# Nanobody design against a bacterial AhpC/thiol-specific antioxidant domain protein

Target sequence: MIGRQRRAGPIGSTATLVASLFVMAGTWGCAHAQQGGQPGVQEDQSLPPAGYGTLRQEDVSLQLRAPSVQIQIVPLHEGVIRLLATDTYTSLHRLVESRRSEIDDAASRWGTREPRVFMVTFFGLEPEARFTPDELVIASQSRLFRPLAIIPLSPLWNNQQLNQRETARALYVFDDGIRLLDPFTVEYVTVRTTAWEQILRVLERERTSVLARASAERNP

Starting nanobody (VHH): DVQLVESGGGLVQPGGSLRLSCAYSGSIYRINAMDWYRQAPGKERELVAGIFGGTRGYADSTNYADSVKGRFTISRDSAKNTVYLQMNSLKPEDTAVYYCNAIYWFGVGDYNYWGQGTQVTVSS

Computed backbone of the complex, before any changes:
Amino acid sequence: MIGRQRRAGPIGSTATLVASLFVMAGTWGCAHAQQGGQPGVQEDQSLPPAGYGTLRQEDVSLQLRAPSVQIQIVPLHEGVIRLLATDTYTSLHRLVESRRSEIDDAASRWGTREPRVFMVTFFGLEPEARFTPDELVIASQSRLFRPLAIIPLSPLWNNQQLNQRETARALYVFDDGIRLLDPFTVEYVTVRTTAWEQILRVLERERTSVLARASAERNP
Amino acid sequence: DVQLVESGGGLVQPGGSLRLSCAYSGSIYRINAMDWYRQAPGKERELVAGIFGGTRGYADSTNYADSVKGRFTISRDSAKNTVYLQMNSLKPEDTAVYYCNAIYWFGVGDYNYWGQGTQVTVSS
């Protein structure tokens, strides 16, 4: 299935044929990556402490409305989800960890050190609504990113069809070139959203509040 | 967790109006859809009106059963945690128990809650 989704991008087999990567795949990347230098992707700040967030999942979500489906896209990076209320954070954190091996495998195949993971939910707006998983892409820093892997979470995912009010959900794994601290665009077929720019302001305000709450708890 | 309470039902003459309310309580999560269903005696429960998809920067979308389109209006007041169904030009065929339904996503889960129902009777 994943191979079927990859018709674009690099000469596919060559990256994996860097079977030289047998060495790197079998190597414990953490040790060899440190020998090879630091990752090129820099989150410019430490992660906020977990347990102090108050945002709802919708506050950090992107929405796209296509004719037959609505799509929710939630970035699952710790710098984002730690700003959510604790029960929501715990649920999403556990989801990522439960699929860590699949995420890491996809990242290793494509040479990505800190993949950007998104939870994508399709919601049926009409009977027999069709959706096309591969058409969800991200534009960041003047580059277009296609998913490196799509990890289904719902039984209905492979049908690519929903009845009204049904959902299908998957994890989308992207390259670490997507900069979450900058605006980016999510595109699906002919619809797109740039709402991340406004969400960034919400995240920055909440991050400040989280740091203050954590400090107040330490220094009552 | 989430509780839904319908109100506003009653007896009304044909051509009259009623406004149903569905108030919810509990932890406030994003509600992905709030729907009104109805069930007449001896019939299957049917969707009457739904409100969904609203979020920051996007207005709610609504949909209606053909039999009520143009007569019923669904709306949401987020400050009051309430969804309304304004029912105008009521007909005897609108007689039913009306149920509120909420669908939301929390983490990885889909959750579906139903209210207890409120009776609407349209009769001379």

The site on this alkyl hydroperoxide reductase subunit C-type protein combined strands, including Q63, R65, F123, R165, T167 and R169, with helices bearing Q57, E58, D59, D87, T88 and L95. The nanobody's CDR2 lay near target Q63, while CDR3 reached from the strands to the helices.

All structures and binding effects here were computed, not measured. Numbering is sequential along each chain, not by an antibody scheme. Changes are always in the binder, and the baseline is the best design at that point.

## 1. G53I

G53I was predicted to leave binding about the same, so the starting design remained the baseline. This CDR2 glycine had only grazed target R65 and Q70, and isoleucine found no lasting partner.

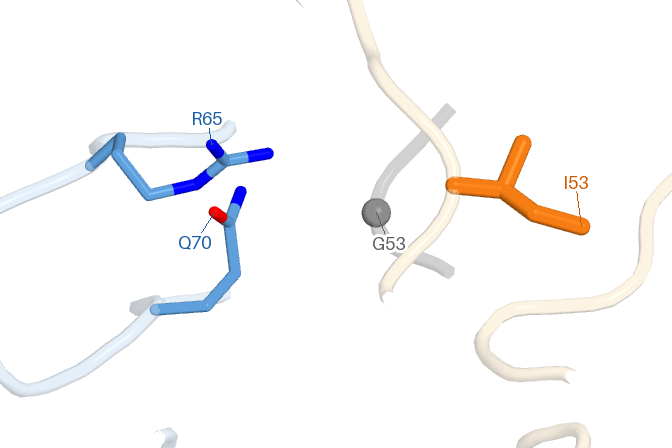
G53I near target R65 and Q70, with the old side chain in gray, the new one in orange and target residues in blue. Here and below, any dashes link polar atoms that lie close in one sampled model; a bond that most other predictions lack is treated as absent in the text.

## 2. Y29N, G107T, D110T

The mutant with Y29N, G107T and D110T was predicted to bind more weakly and was dropped. It had no reliable pose. Y29 in CDR1 had made no stable contact, but in CDR3 the G107 backbone had hydrogen-bonded to target Q57, and D110 had a hydrogen bond to target T167 and a salt bridge with R169. Losing that charge or crowding the glycine position could each have hurt.

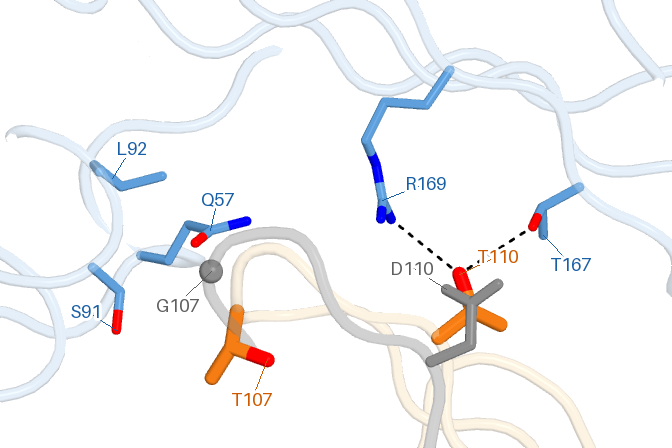
G107T and D110T with target Q57, S91, L92, T167 and R169.

## 3. Y29T, F106Y

Y29T with F106Y made no real difference to predicted binding, and neither was kept. T29 rested against target R56. In CDR3, Y106 retained phenylalanine's packing on target D87 and T88 and added hydrogen bonds to them. The pose shifted, and the extra contacts brought no net gain.

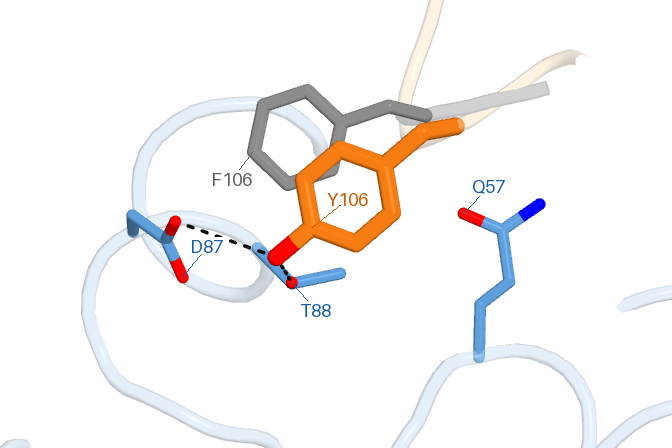
F106Y with target Q57, D87 and T88.

## 4. Y29N, D110N

Pairing Y29N with D110N gave weaker predicted binding, and the baseline stood. The complex could not be placed with confidence. Asparagine resembles aspartate in shape but cannot form the salt bridge with target R169. That suggested the charge mattered, although Y29N accompanied both changes at 110.

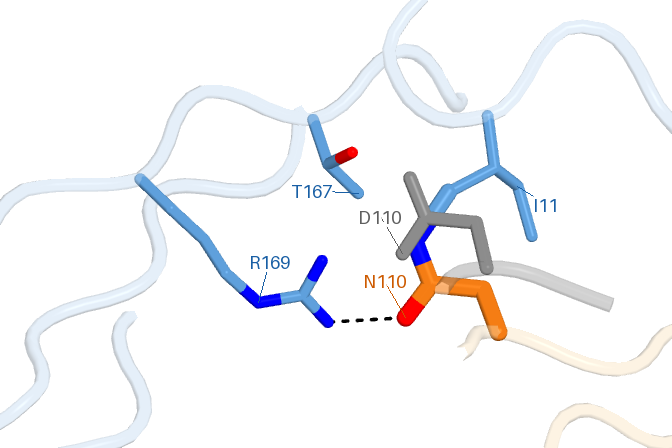
D110N with target I11, T167 and R169.

## 5. Y29W, D35L, G107N

Together, Y29W, D35L and G107N were predicted to bind more weakly and were discarded. No dependable pose emerged. Leucine removed the CDR1 carboxylate that had paired with target R165, and asparagine added a side chain where glycine had approached target Q57. Either was a plausible cause, but no change was isolated.

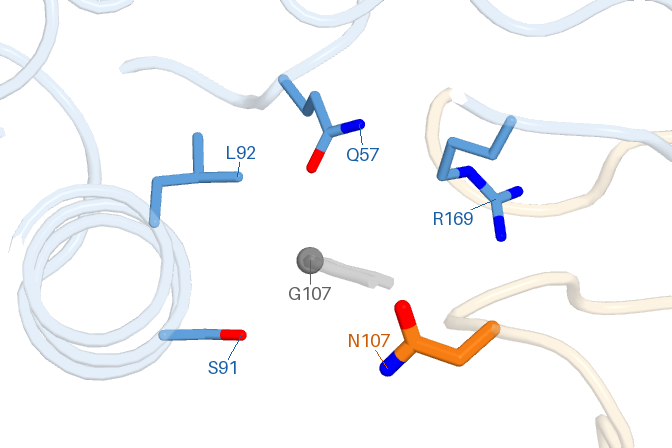
G107N, laid onto the earlier design's pose, with target Q57, S91, L92 and R169.

## 6. F52E, F106N, V108H

For F52E, F106N and V108H, the prediction was weaker binding, so the baseline was unchanged. The pose was uncertain. F52 in CDR2 had lain against target L125 and R165, F106 against D87 and T88, and V108 against L95. Making all of them polar probably sacrificed too much packing.

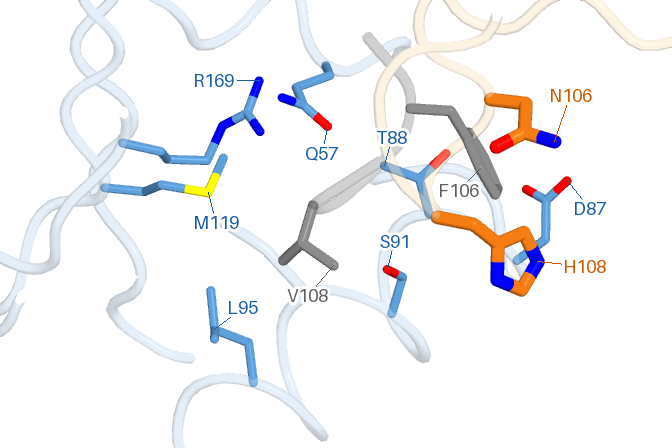
V108H and F106N, laid onto the earlier design's pose, with target Q57, D87, T88, S91, L95, M119 and R169.

## 7. V108A

V108A was predicted to bind far more tightly and became the baseline. Alanine kept the backbone hydrogen bond to target R169 but gave up valine's contact with target L95. In CDR2, the G53 backbone gained a hydrogen bond to target R65, and Y58 settled against target L64 and R65 while losing its bond to the Q63 backbone. Valine's branching next to the backbone may have hindered the loop's fit, though the contacts did not explain so large a gain.

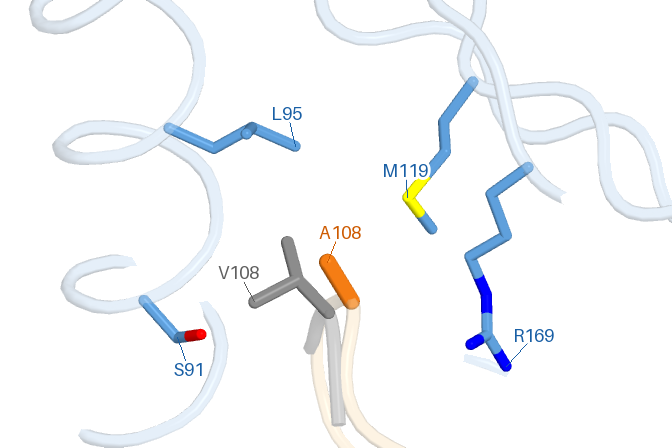
V108A with target S91, L95, M119 and R169.

## 8. Y29G

With Y29G, predicted binding was essentially unchanged, and tyrosine was retained. In this baseline Y29 leaned on target R56, whereas glycine only brushed target R56 and E58. The ring apparently contributed little.

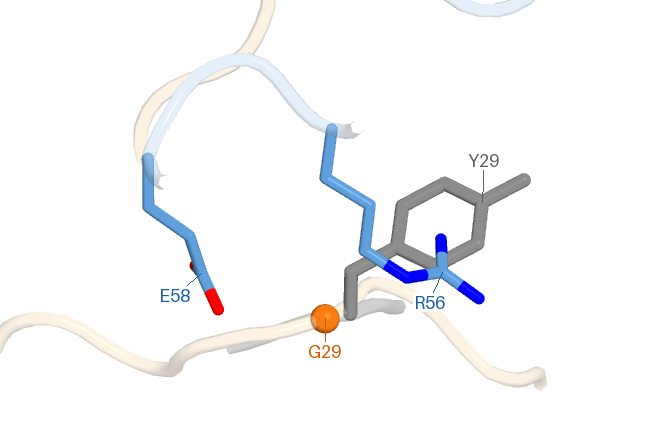
Y29G with target R56 and E58.

## 9. G53I, F106H

Combining G53I and F106H gave a mutant predicted to bind more tightly, and both were carried forward. H106 kept a ring against target D87 and T88 and hydrogen-bonded to T88, a sensible match for this polar patch. I53 lost glycine's backbone bonds to target R65 and Q70 and only skimmed Q63.

The pose shifted: binder F52 moved from target L125 and R165 to Q70, and framework L47 met target Q164 and R165. G53I alone had been neutral, but on another baseline, so the gain could not be assigned to histidine alone.

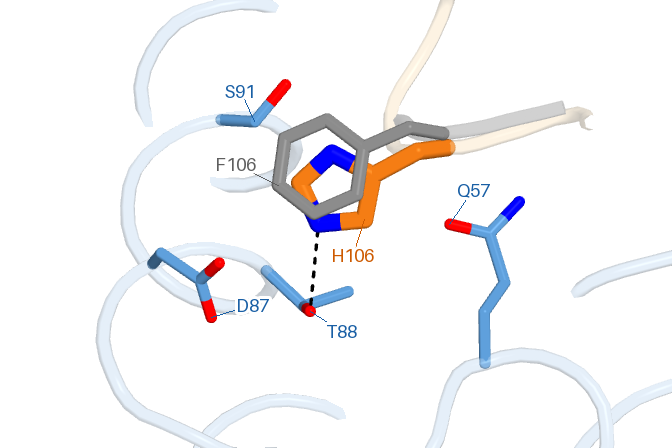
F106H with target Q57, D87, T88 and S91.

## 10. T55R

Tighter binding was predicted for T55R, which became the baseline. This CDR2 position traded threonine's hydrogen bond to target Q63 for arginine's packing on target E58. Neighbouring binder R56 gained hydrogen bonds to the backbone of target E58 and S61, while Y58 lost those to target Q63 and T193. A long, positive side chain probably suited the acidic E58/D59 patch.

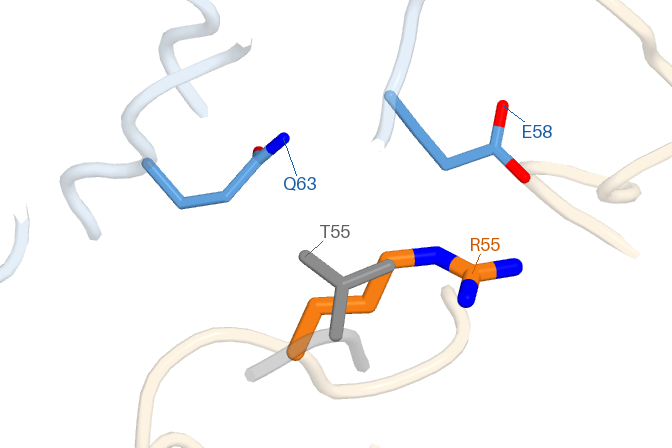
T55R with target E58 and Q63.

## 11. A59S, Y113L

The A59S and Y113L mutant was predicted to bind far more weakly and was rejected. In CDR2, serine kept alanine's backbone bond to target R65, and neither residue at CDR3 position 113 held a target contact. Elsewhere, binder R30 lost its salt bridge with target D59, while F52, I103 and H106 gained contacts. These differences did not account for the size of the drop, and an effect on loop support was only a possibility.

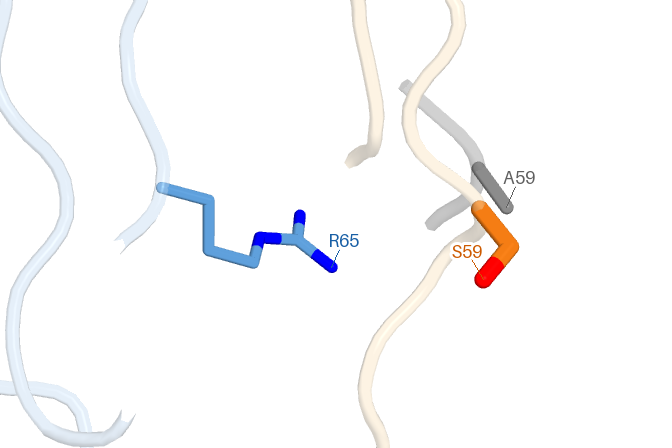
A59S with target R65.

## 12. R30S, A33V, Y58N

R30S, A33V and Y58N together were predicted to bind more tightly and were all adopted. In CDR1, S30 gave up arginine's salt bridges with target E58 and D59, but also its unfavorable closeness to target R56. V33 packed against target F123, which alanine had hardly reached. Y58 had lain along target Q63, L64 and R65, whereas N58 sat against L62 and Q63 and hydrogen-bonded to the backbone of target S61 and Q63.

In the shifted pose, binder R55 formed a salt bridge with target E58, and binder R56 exchanged its bonds to the target backbone for a salt bridge with D59. CDR2 thus seemed to take over the acidic patch, though no single change could be credited.

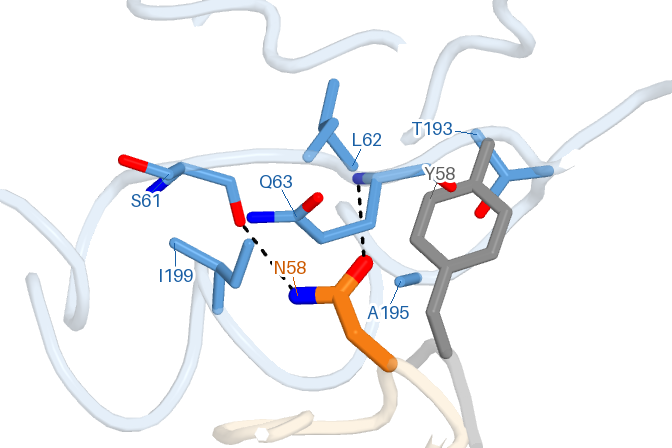
Y58N, with the old binder laid onto the new pose, and target S61, L62, Q63, T193, A195 and I199.

## 13. A108L

A108L was predicted to bind about as tightly as the baseline, so alanine stayed. Leucine preserved the backbone bond to target R169 and reached target L95 and L153 without net benefit. Since a larger residue was tolerated, valine's earlier disadvantage was more likely one of shape than of size.

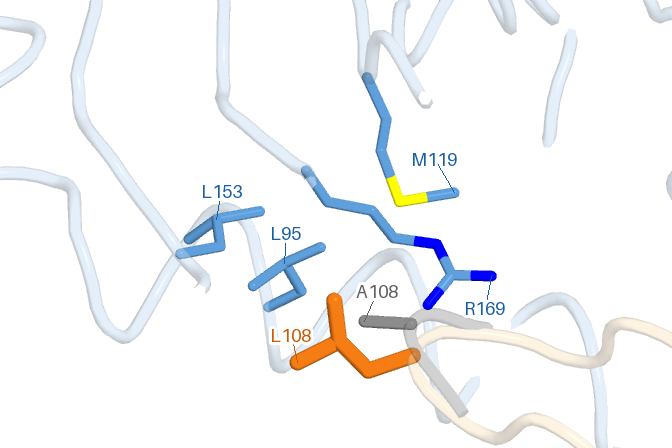
A108L with target L95, M119, L153 and R169.

## 14. G50S, R56I, G57Y

The CDR2 changes G50S, R56I and G57Y led to far weaker predicted binding and were not kept. Where the glycines had made only glancing contact, S50 hydrogen-bonded to target R165 and Y57 packed on target Q198. However, I56 lost arginine's salt bridge with target D59 and most of its contact with V202. Binder N58 also lost its bond to the target Q63 backbone, and N63 its bond to target R165. The missing charge and reduced loop flexibility were both possible causes.

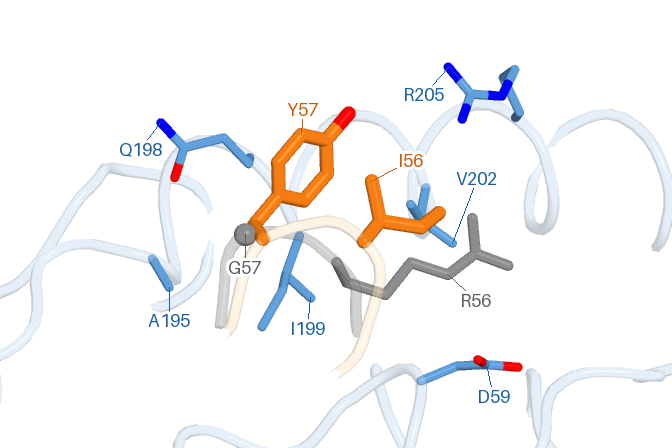
R56I and G57Y with target D59, A195, Q198, I199, V202 and R205.

## The best design

Mutant 12 was the best overall, carrying R30S, A33V, G53I, T55R, Y58N, F106H and V108A. It was predicted to bind far more tightly than the starting nanobody, with a confidently modelled interface.

Final sequence: DVQLVESGGGLVQPGGSLRLSCAYSGSIYSINVMDWYRQAPGKERELVAGIFIGRRGNADSTNYADSVKGRFTISRDSAKNTVYLQMNSLKPEDTAVYYCNAIYWHGAGDYNYWGQGTQVTVSS

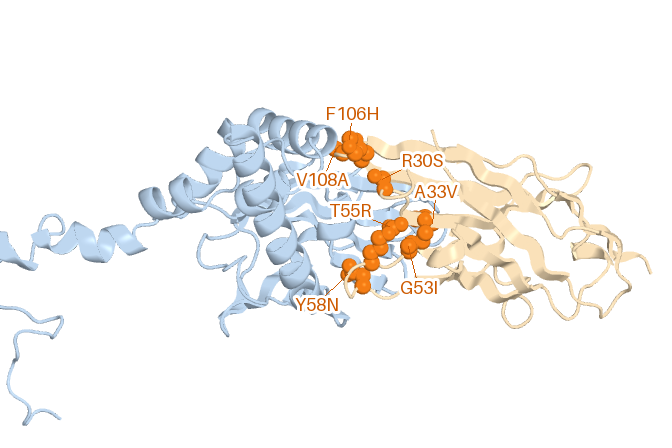
The final complex, with the target in pale blue, the binder in pale orange and side chains that differ from the start as orange spheres.

## What this target wants

The predictions favored complementary charges: binder D35 and D110 against target R165 and R169, and arginines at binder 55 and 56 against target E58 and D59. Binder V33, I103 and W105 supplied nonpolar packing around target F123, although the last two were never varied. The best design also used N58 to bond to the target backbone and a polar ring, H106, against target D87 and T88.

In CDR3, backbone bonds from binder 107 and 108 reached target Q57 and R169. Alanine at 108 was clearly preferred to valine, and leucine did about as well as alanine. Position 29 tolerated even glycine.

The predictions argued against removing D35, D110 or binder R56, replacing G107, making the packing positions polar all at once, or pairing A59S with Y113L. Each warning came from combined changes. Extra contacts alone were no guarantee of tighter predicted binding.